Interviewer: What surface does this nanobody cover on its target, a TatD DNase family protein from Oceanospirillaceae?

Designer: A patch made mostly of loops, mixing charged side chains with aromatic and aliphatic ones. All the structures and binding outcomes we discuss are computed, not measured.

Interviewer: The target sequence is: MAGLQIIDSHCHLDFPVFDAIRQQVVQSAQSAGVRHIVIPAVTYQGFQRVIDTASLYPHVSFALGLHPCFMQEHQLSDLERLAEYIESQPVCAVGEIGLDFYLDGYDSVAQISLLKAQLKIAKEYQLPVLLHVRKAHDIMLKTLREISFEQGGIVHAFSGSAAQAARYIQMGFKLGFGGVVTYPRANKIRHLAKTLPLDSIVLETDSPDMPLYGRQGEPNQPVFVVDVLKEVAGLRPETIEAIAAITTANATRLLKLDGA

The starting nanobody, numbered sequentially rather than by an antibody scheme, is: QVQLQESGGGLVQAGGSLRVSCAASGRSDGLLLNAWFRQAPGKEREFLAAMLSLIEIQYGDSVRGRFTISRDYAKNSVDLQLDGLRPEDTAVYYCAAGDEDAEVQDPDEYDYWGQGTQVTVSS

Folding the sequences together gives this model.
């Protein structure tokens, strides 16, 4: 894969599992052609750690947001803090935000309220969003429409239908594909990766989570976005070089990444 | 060709704890949804827990708050920590794997099953 340039558009590089090995993880990714990594935050308490982690390495950008899977850790004042950080820091997106109706005992009203507040912040500051959506695509699409959200973003680890994908694309969203695409029985996700417009696709790992097929015994890492690229290329008629270039351009243009 | 193997069962007194582990071996197609069920004699398989990702987890009503599903990278396993055990928790514990779109609590939606590990809770 000499000369390929790829972006991991969704990587929790700041998570503690990486503390002892983070420099090696970043160096391995860079050596393999991963030219940019995007870190989304999950809680206010983690914002400074995300910023500090990104500052240690070239070509690492970050998003700030309040994740729907961490509702018990969020306070109303965290929204004010988010806005303050956006004003003072080079945030590339508001994220990770969204809806997760897979969670045990989820509170859909609370999640939707938090999502709406963060979409309004993103709209005010003209930032794209990084979306987590599980079992809630129709409600996410409805919410985006009600807010008249025009800033676009990434639906990370896309798991919706082709019809839902088309609606996101019409609203200026890119669709994220990661390690799930490498699983032979992931027929729905593989079909979407094969058939969706290439200019709507971005690549990711969601590290340390979502290990690739054959790597379930180890934490995922951004270097493995190269294997995601290889799998997508095996499903599509475009060359691996074209897929790498177009998916990289998709993320770079959307998130306004420097040096990407 | 996924082969799932449970371990860690045994005899424990009421109020005690056990950890059961589910290791995958062979050429795993890596089905994303991992779950634990149990079956007491003469009863249907009962859903205990499922893990779609490190954070997207479901629990059965009877075990919520007492059992914890997690991934152990060192053992390459999906584990179920059984706390606050009661005699009615006595059963064969099975791990299973299925598609991410499976109806999580329906055992018929899982493609792969282990052979089971016996957990016996004495009074």
């Amino acid at each position: 894969m000499a000369g390929l340039q790829i972006i991991d558009s969704h990587c929790h590089l700041d998570f503690p599992v990486f503390d002892a090995i983070r420099q090696q993880v970043v160096q391995s990714a860079q050596s393999a052609g991963v030219r940019h990594i995007v870190i989304p935050a999950v809680t206010y308490q983690g914002f400074q750690r995300v910023i500090d982690t990104a500052s240690l390495y070239p070509h690492v950008s970050f998003a700030l947001g309040l994740h729907p899977c961490f509702m018990q850790e969020h306070q109303l004042s965290d929204l004010e803090r988010l806005a303050e950080y956006i004003e003072s820091q080079p945030v590339c997106a508001v994220g990770e935000i969204g809806l997760d109706f897979y969670l045990d005992g989820y509170d859909s009203v609370a999640q939707i309220s938090l999502l709406k507040a963060q979409l309004k912040i993103a709209k005010e500051y003209q930032l794209p969003v990084l979306l987590h959506v599980r079992k809630a695509h129709d409600i996410m699409l409805k919410t985006l429409r009600e807010i008249s959200f025009e800033q676009g973003g990434i639906v990370h680890a896309f798991s919706g239908s082709a019809a839902q994908a088309a609606r996101y694309i019409q609203m200026g969203f890119k669709l994220g594909f990661g390690g799930v695409v490498t699983y032979p029985r992931a027929n729905k996700i593989r079909h979407l990766a094969k058939t969706l417009p290439l200019d709507s696709i971005v690549l990711e790992t969601d590290s340390p989570d979502m290990p690739l097929y054959g790597r379930q015994g180890e934490p995922n890492q951004p270097v493995f976005v190269v294997d995601v690229l290889k799998e997508v290329a095996g499903l599509r008629p475009e060359t691996i070089e074209a897929i790498a270039a177009i998916t990289t351009a998709n993320a770079t243009r959307l998130l306004k990444l420097d040096g990407a | 060709q996924v082969q799932l193997q449970e371990s860690g069962g045994g005899l424990v007194q009421a109020g005690g704890s056990l950890r059961v582990s589910c290791a995958a071996s062979g050429r795993s197609d890596g089905l994303l949804l991992n779950a634990w069920f149990r079956q007491a004699p003469g009863k249907e398989r009962e859903f205990l827990a499922a893990m779609l990702s490190l954070i997207e987890i479901q629990y059965g009503d009877s075990v919520r708050g007492r059992f914890t599903i997690s991934r152990d990278y060192a053992k390459n396993s999906v584990d179920l920590q059984l706390d606050g055990l009661r005699p009615e928790d006595t059963a064969v514990y099975y791990c299973a794997a299925g598609d991410e779109d499976a109806e999580v609590q329906d055992p018929d939606e899982y493609d792969y099953w282990g052979q089971g590990t016996q957990v016996t809770v004495s009074s």

Do L31V in CDR1 and E56N in CDR2 help or hurt?

Designer: They help, in the prediction. Binder L31 only grazes target Y183 and R185, whereas the shorter valine settles against Y183. Binder E56 forms a salt bridge with target R134 but lies near the like charge of D100; asparagine gives up the bridge and hydrogen-bonds to D100. Binder I55 also gains contact with target H12 and F15. Neither substitution can take sole credit, and both enter the template, our best design so far.

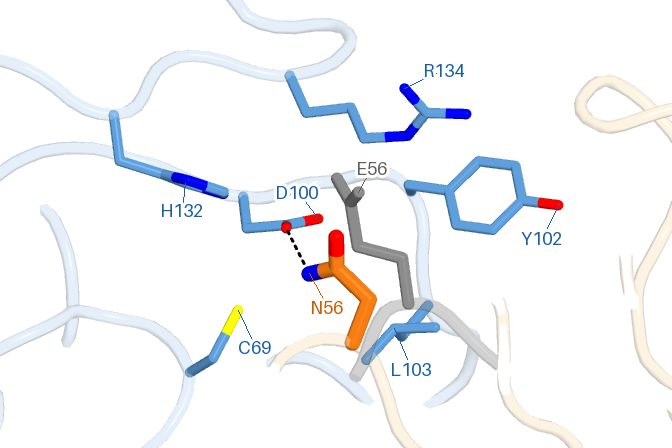
E56N near target D100 and R134, with the old side chain gray, the new one orange and target residues blue. Dashes in these pictures mark polar contacts in a single prediction; the discussion ignores those that don't recur across predictions.

Interviewer: Do Q58Y in CDR2 and E100M in CDR3 favour binding or disfavour it?

Designer: They strongly favour it in the model. Binder Q58 touches target L103 and D104, while tyrosine hydrogen-bonds to D100 and lies against Y102 and L103. At binder position 100, methionine keeps the backbone hydrogen bonds to target Y102 and R134 and adds contact with V180, a hydrophobic partner that plausibly suits it better than glutamate. Both are carried forward.

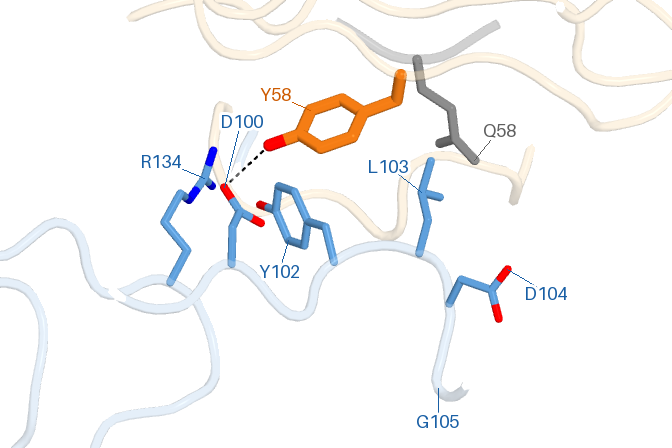
Q58Y beside target D100, Y102, L103 and D104.

Interviewer: I'm tempted to drop the variant with S53H and Q105W. Would that mean missing a better binder?

Designer: No, drop it; predicted binding declines sharply. In the template, S53 in CDR2 sits against target D209, and Q105 in CDR3 against L103. The variant has no reliable placement, so I can't describe its contacts. Both replacements are bulkier, and crowding is one possible cause.

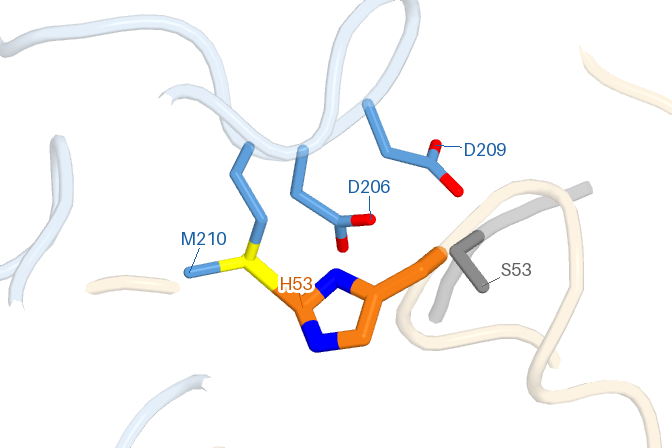
S53H near target D206, D209 and M210.

Interviewer: If L54R and I55Y went into CDR2, would the complex be more or less stable?

Designer: Much less stable, by prediction. Binder L54 rests on target F15 and D209, with a backbone hydrogen bond to the latter. I55 nestles among target H12, F15, V42, H67 and F70. That largely nonpolar setting may not accommodate a charge or a large ring, but the model cannot settle on a binding mode, and either substitution could be responsible.

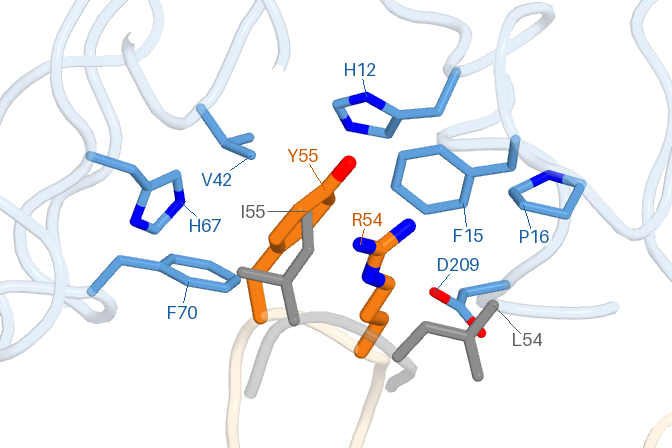
L54R and I55Y around target H12, F15, F70 and D209.

Interviewer: Are D29S in CDR1 and M100W tolerated without loss of affinity?

Designer: No, predicted affinity is lost. Serine still touches target R185 but cannot make the aspartate's salt bridge. Tryptophan keeps the backbone hydrogen bonds, yet contacts target S159 instead of V180. Binder D101 also loses its bridge to target R134. Any of these could contribute, and the template stays.

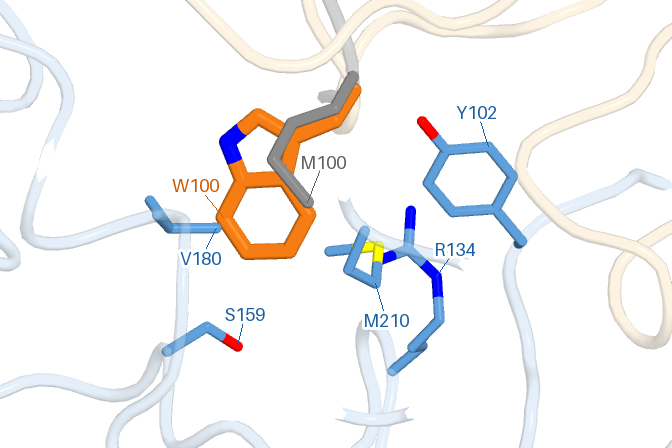
M100W among target Y102, R134, S159 and V180.

Interviewer: Do Y58Q and Q105S help or hurt?

Designer: Neither, as modelled. The restored glutamine gives up tyrosine's contacts with target D100 and Y102, but stays on L103 and hydrogen-bonds to D104, which may compensate. Serine at 105 leaves target L103 and only brushes D104. Neither is adopted.

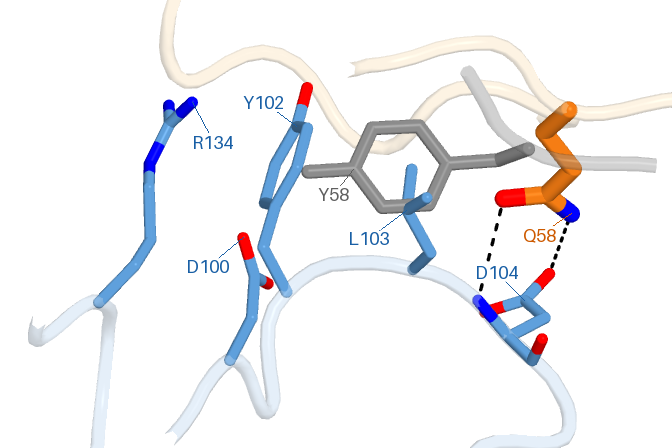
Y58Q beside target D100, Y102, L103 and D104.

Interviewer: Does Q105S alone favour binding or disfavour it?

Designer: Neither, the prediction suggests. Serine makes no lasting contact, so glutamine's hold on target L103 looks dispensable. That implies Y58Q is roughly neutral too, and points indirectly to E100M as the main source of the earlier large gain. The template is unchanged.

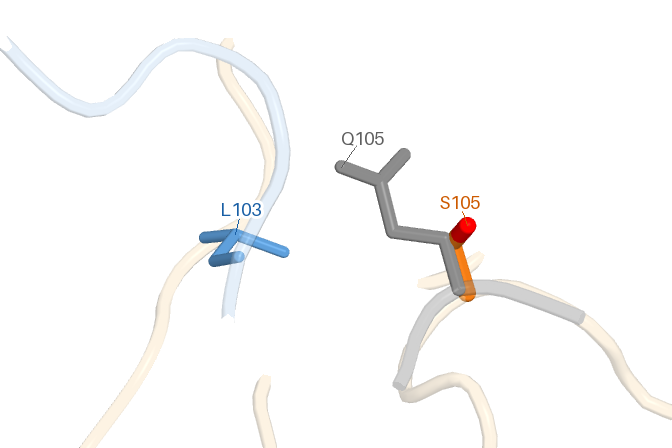
Q105S next to target L103.

Interviewer: Would skipping the variant with S53R and Y58D mean missing a better binder?

Designer: No, its computed binding is far weaker. Arginine goes beyond serine's contact with target D209, forming salt bridges to both D206 and D209, but it approaches the positive R134. Aspartate at 58 keeps only target L103, losing D100 and Y102. Meanwhile binder I55 loses target H12, F15 and H67. I infer that the new bridges don't repay the disturbance to CDR2, whichever substitution causes it.

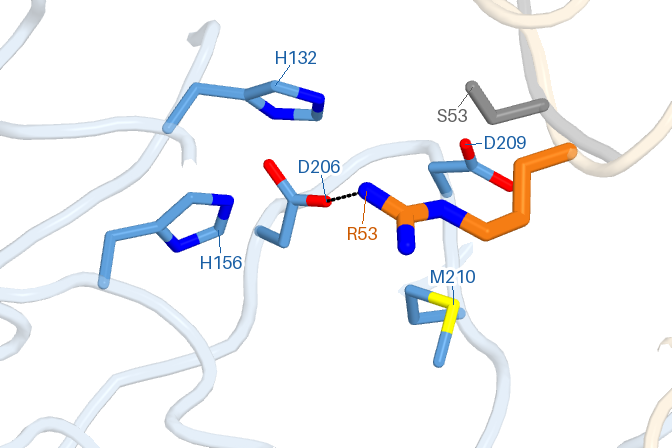
S53R near target D206, D209 and M210.

Interviewer: With D29V alone, would the complex be more or less stable?

Designer: The model makes it far less stable. Valine abandons the salt bridge and packing with target R185 and merely skims Y213. Nearby, binder S28 loses its backbone hydrogen bond to target Q216, and V31 leaves Y183. Binder D99 picks up a bridge to R185, evidently without making up the loss. The aspartate probably helps position CDR1, and it stays.

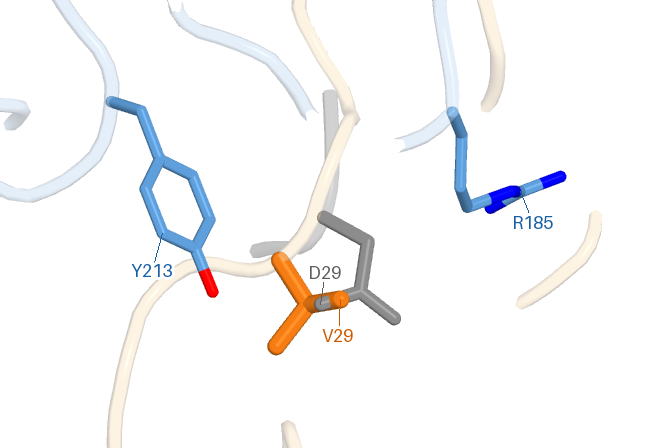
D29V with target R185 and Y213.

Interviewer: Is the reversion N56E tolerated without loss of affinity?

Designer: Yes, and predicted affinity even improves. Glutamate trades the hydrogen bond to target D100 for a salt bridge with R134 and contact with H132, while binder L52 gains contact with target Y102 and R134. These gains appear to outweigh the nearby negative charges of target D100 and D206. This becomes the template. It also hints that L31V drove the first improvement, though the surrounding residues have since changed.

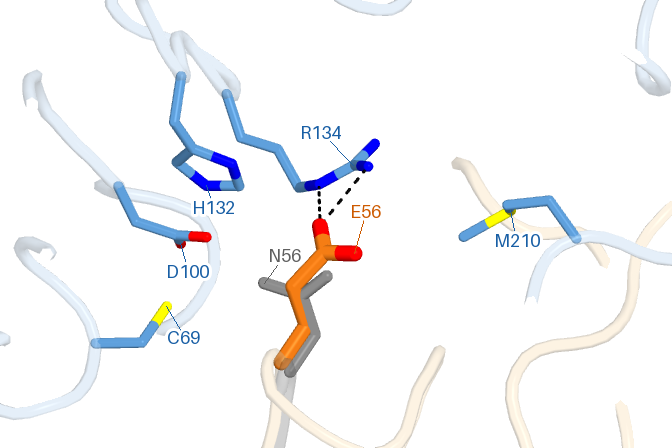
N56E among target D100, H132 and R134.

Interviewer: Does V31M help or hurt?

Designer: Neither, in the prediction. Methionine keeps valine's contact with target Y183 and reaches V180 and M210 as well. The contacts don't explain why that extra packing brings no gain. Valine stays.

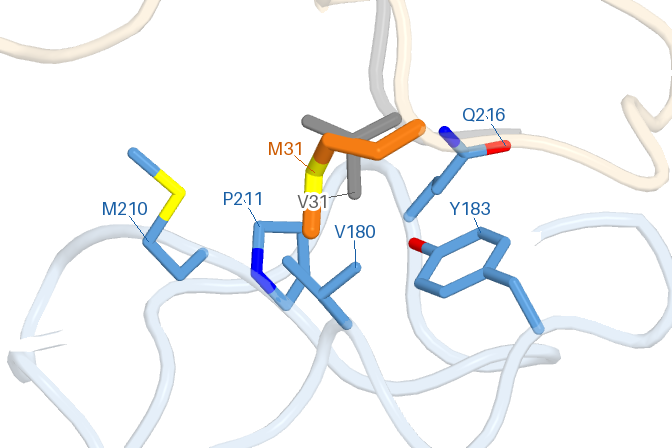
V31M near target V180, Y183 and M210.

Interviewer: Do L52I in CDR2 and Q105R favour binding or disfavour it?

Designer: Neither, as far as the model can tell. Isoleucine preserves leucine's packing on target Y102 and R134 and adds M210. Arginine lies on target L103, as glutamine does. Binder M100 shifts from target V180 to M210, perhaps exchanging one hydrophobic partner for another. We keep the template.

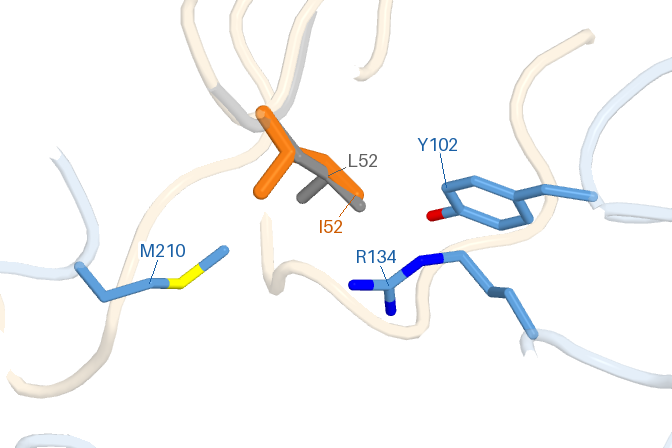
L52I beside target Y102, R134 and M210.

Interviewer: Suppose I leave out the variant with L52N and Y58M. Am I missing a better binder?

Designer: No, expected binding falls steeply, and no dependable bound arrangement emerges. Asparagine puts a small polar group where leucine lies against target Y102 and R134. Methionine removes the ring that touches target Y102 and L103, along with the hydroxyl that bonds to D100. I can't separate their effects.

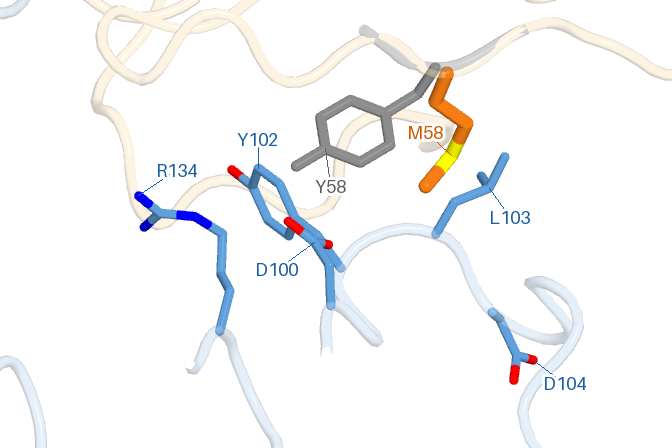
Y58M near target D100, Y102 and L103, with the variant laid onto the earlier design's pose.

Interviewer: If Y58K went in alone, would the complex be more or less stable?

Designer: Far less stable, the prediction says. Lysine loses target D100 and Y102, resting on L103 and D104 and hydrogen-bonding to the D104 backbone. Binder L52 also loses target Y102 and R134. Glutamine makes similar contacts and is tolerated in an earlier template, so losing the ring is an incomplete explanation. The charge or the disturbance to L52 may matter.

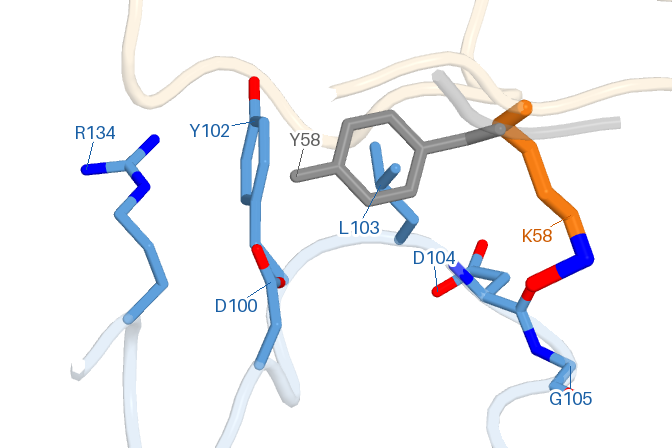
Y58K beside target D100, Y102, L103 and D104.

Interviewer: Which design comes out best overall?

Designer: The one carrying L31V, Q58Y and E100M, with E56 restored. Its predicted binding is far better than the starting nanobody's, and its interface is modelled with confidence.

Its sequence is: QVQLQESGGGLVQAGGSLRVSCAASGRSDGVLLNAWFRQAPGKEREFLAAMLSLIEIYYGDSVRGRFTISRDYAKNSVDLQLDGLRPEDTAVYYCAAGDMDAEVQDPDEYDYWGQGTQVTVSS

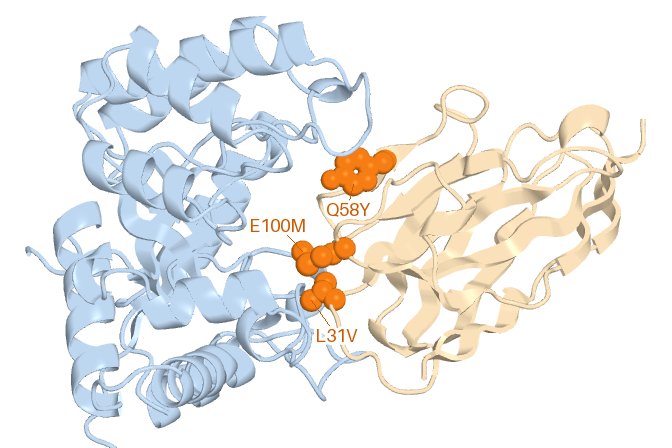
The final complex, with the target pale blue, the binder pale orange and side chains that differ from the start as orange spheres.

Interviewer: So what does this target want from a binder?

Designer: The predictions favour aspartate at binder position 29, facing target R185, and glutamate at 56, pairing with R134. They favour valine or methionine at 31 against Y183, and methionine at 100 near V180. In CDR2, they support leucine or isoleucine at 52, uncharged tyrosine or glutamine at 58, and keeping L54 and I55 against the patch around target F15. Position 105 accepts glutamine, serine or arginine.

The clearest things to avoid are valine at 29 and lysine at 58. Bulky residues at 53, 55 or 100, arginine at 54 and asparagine at 52 also look unfavourable, though that evidence comes only from paired substitutions.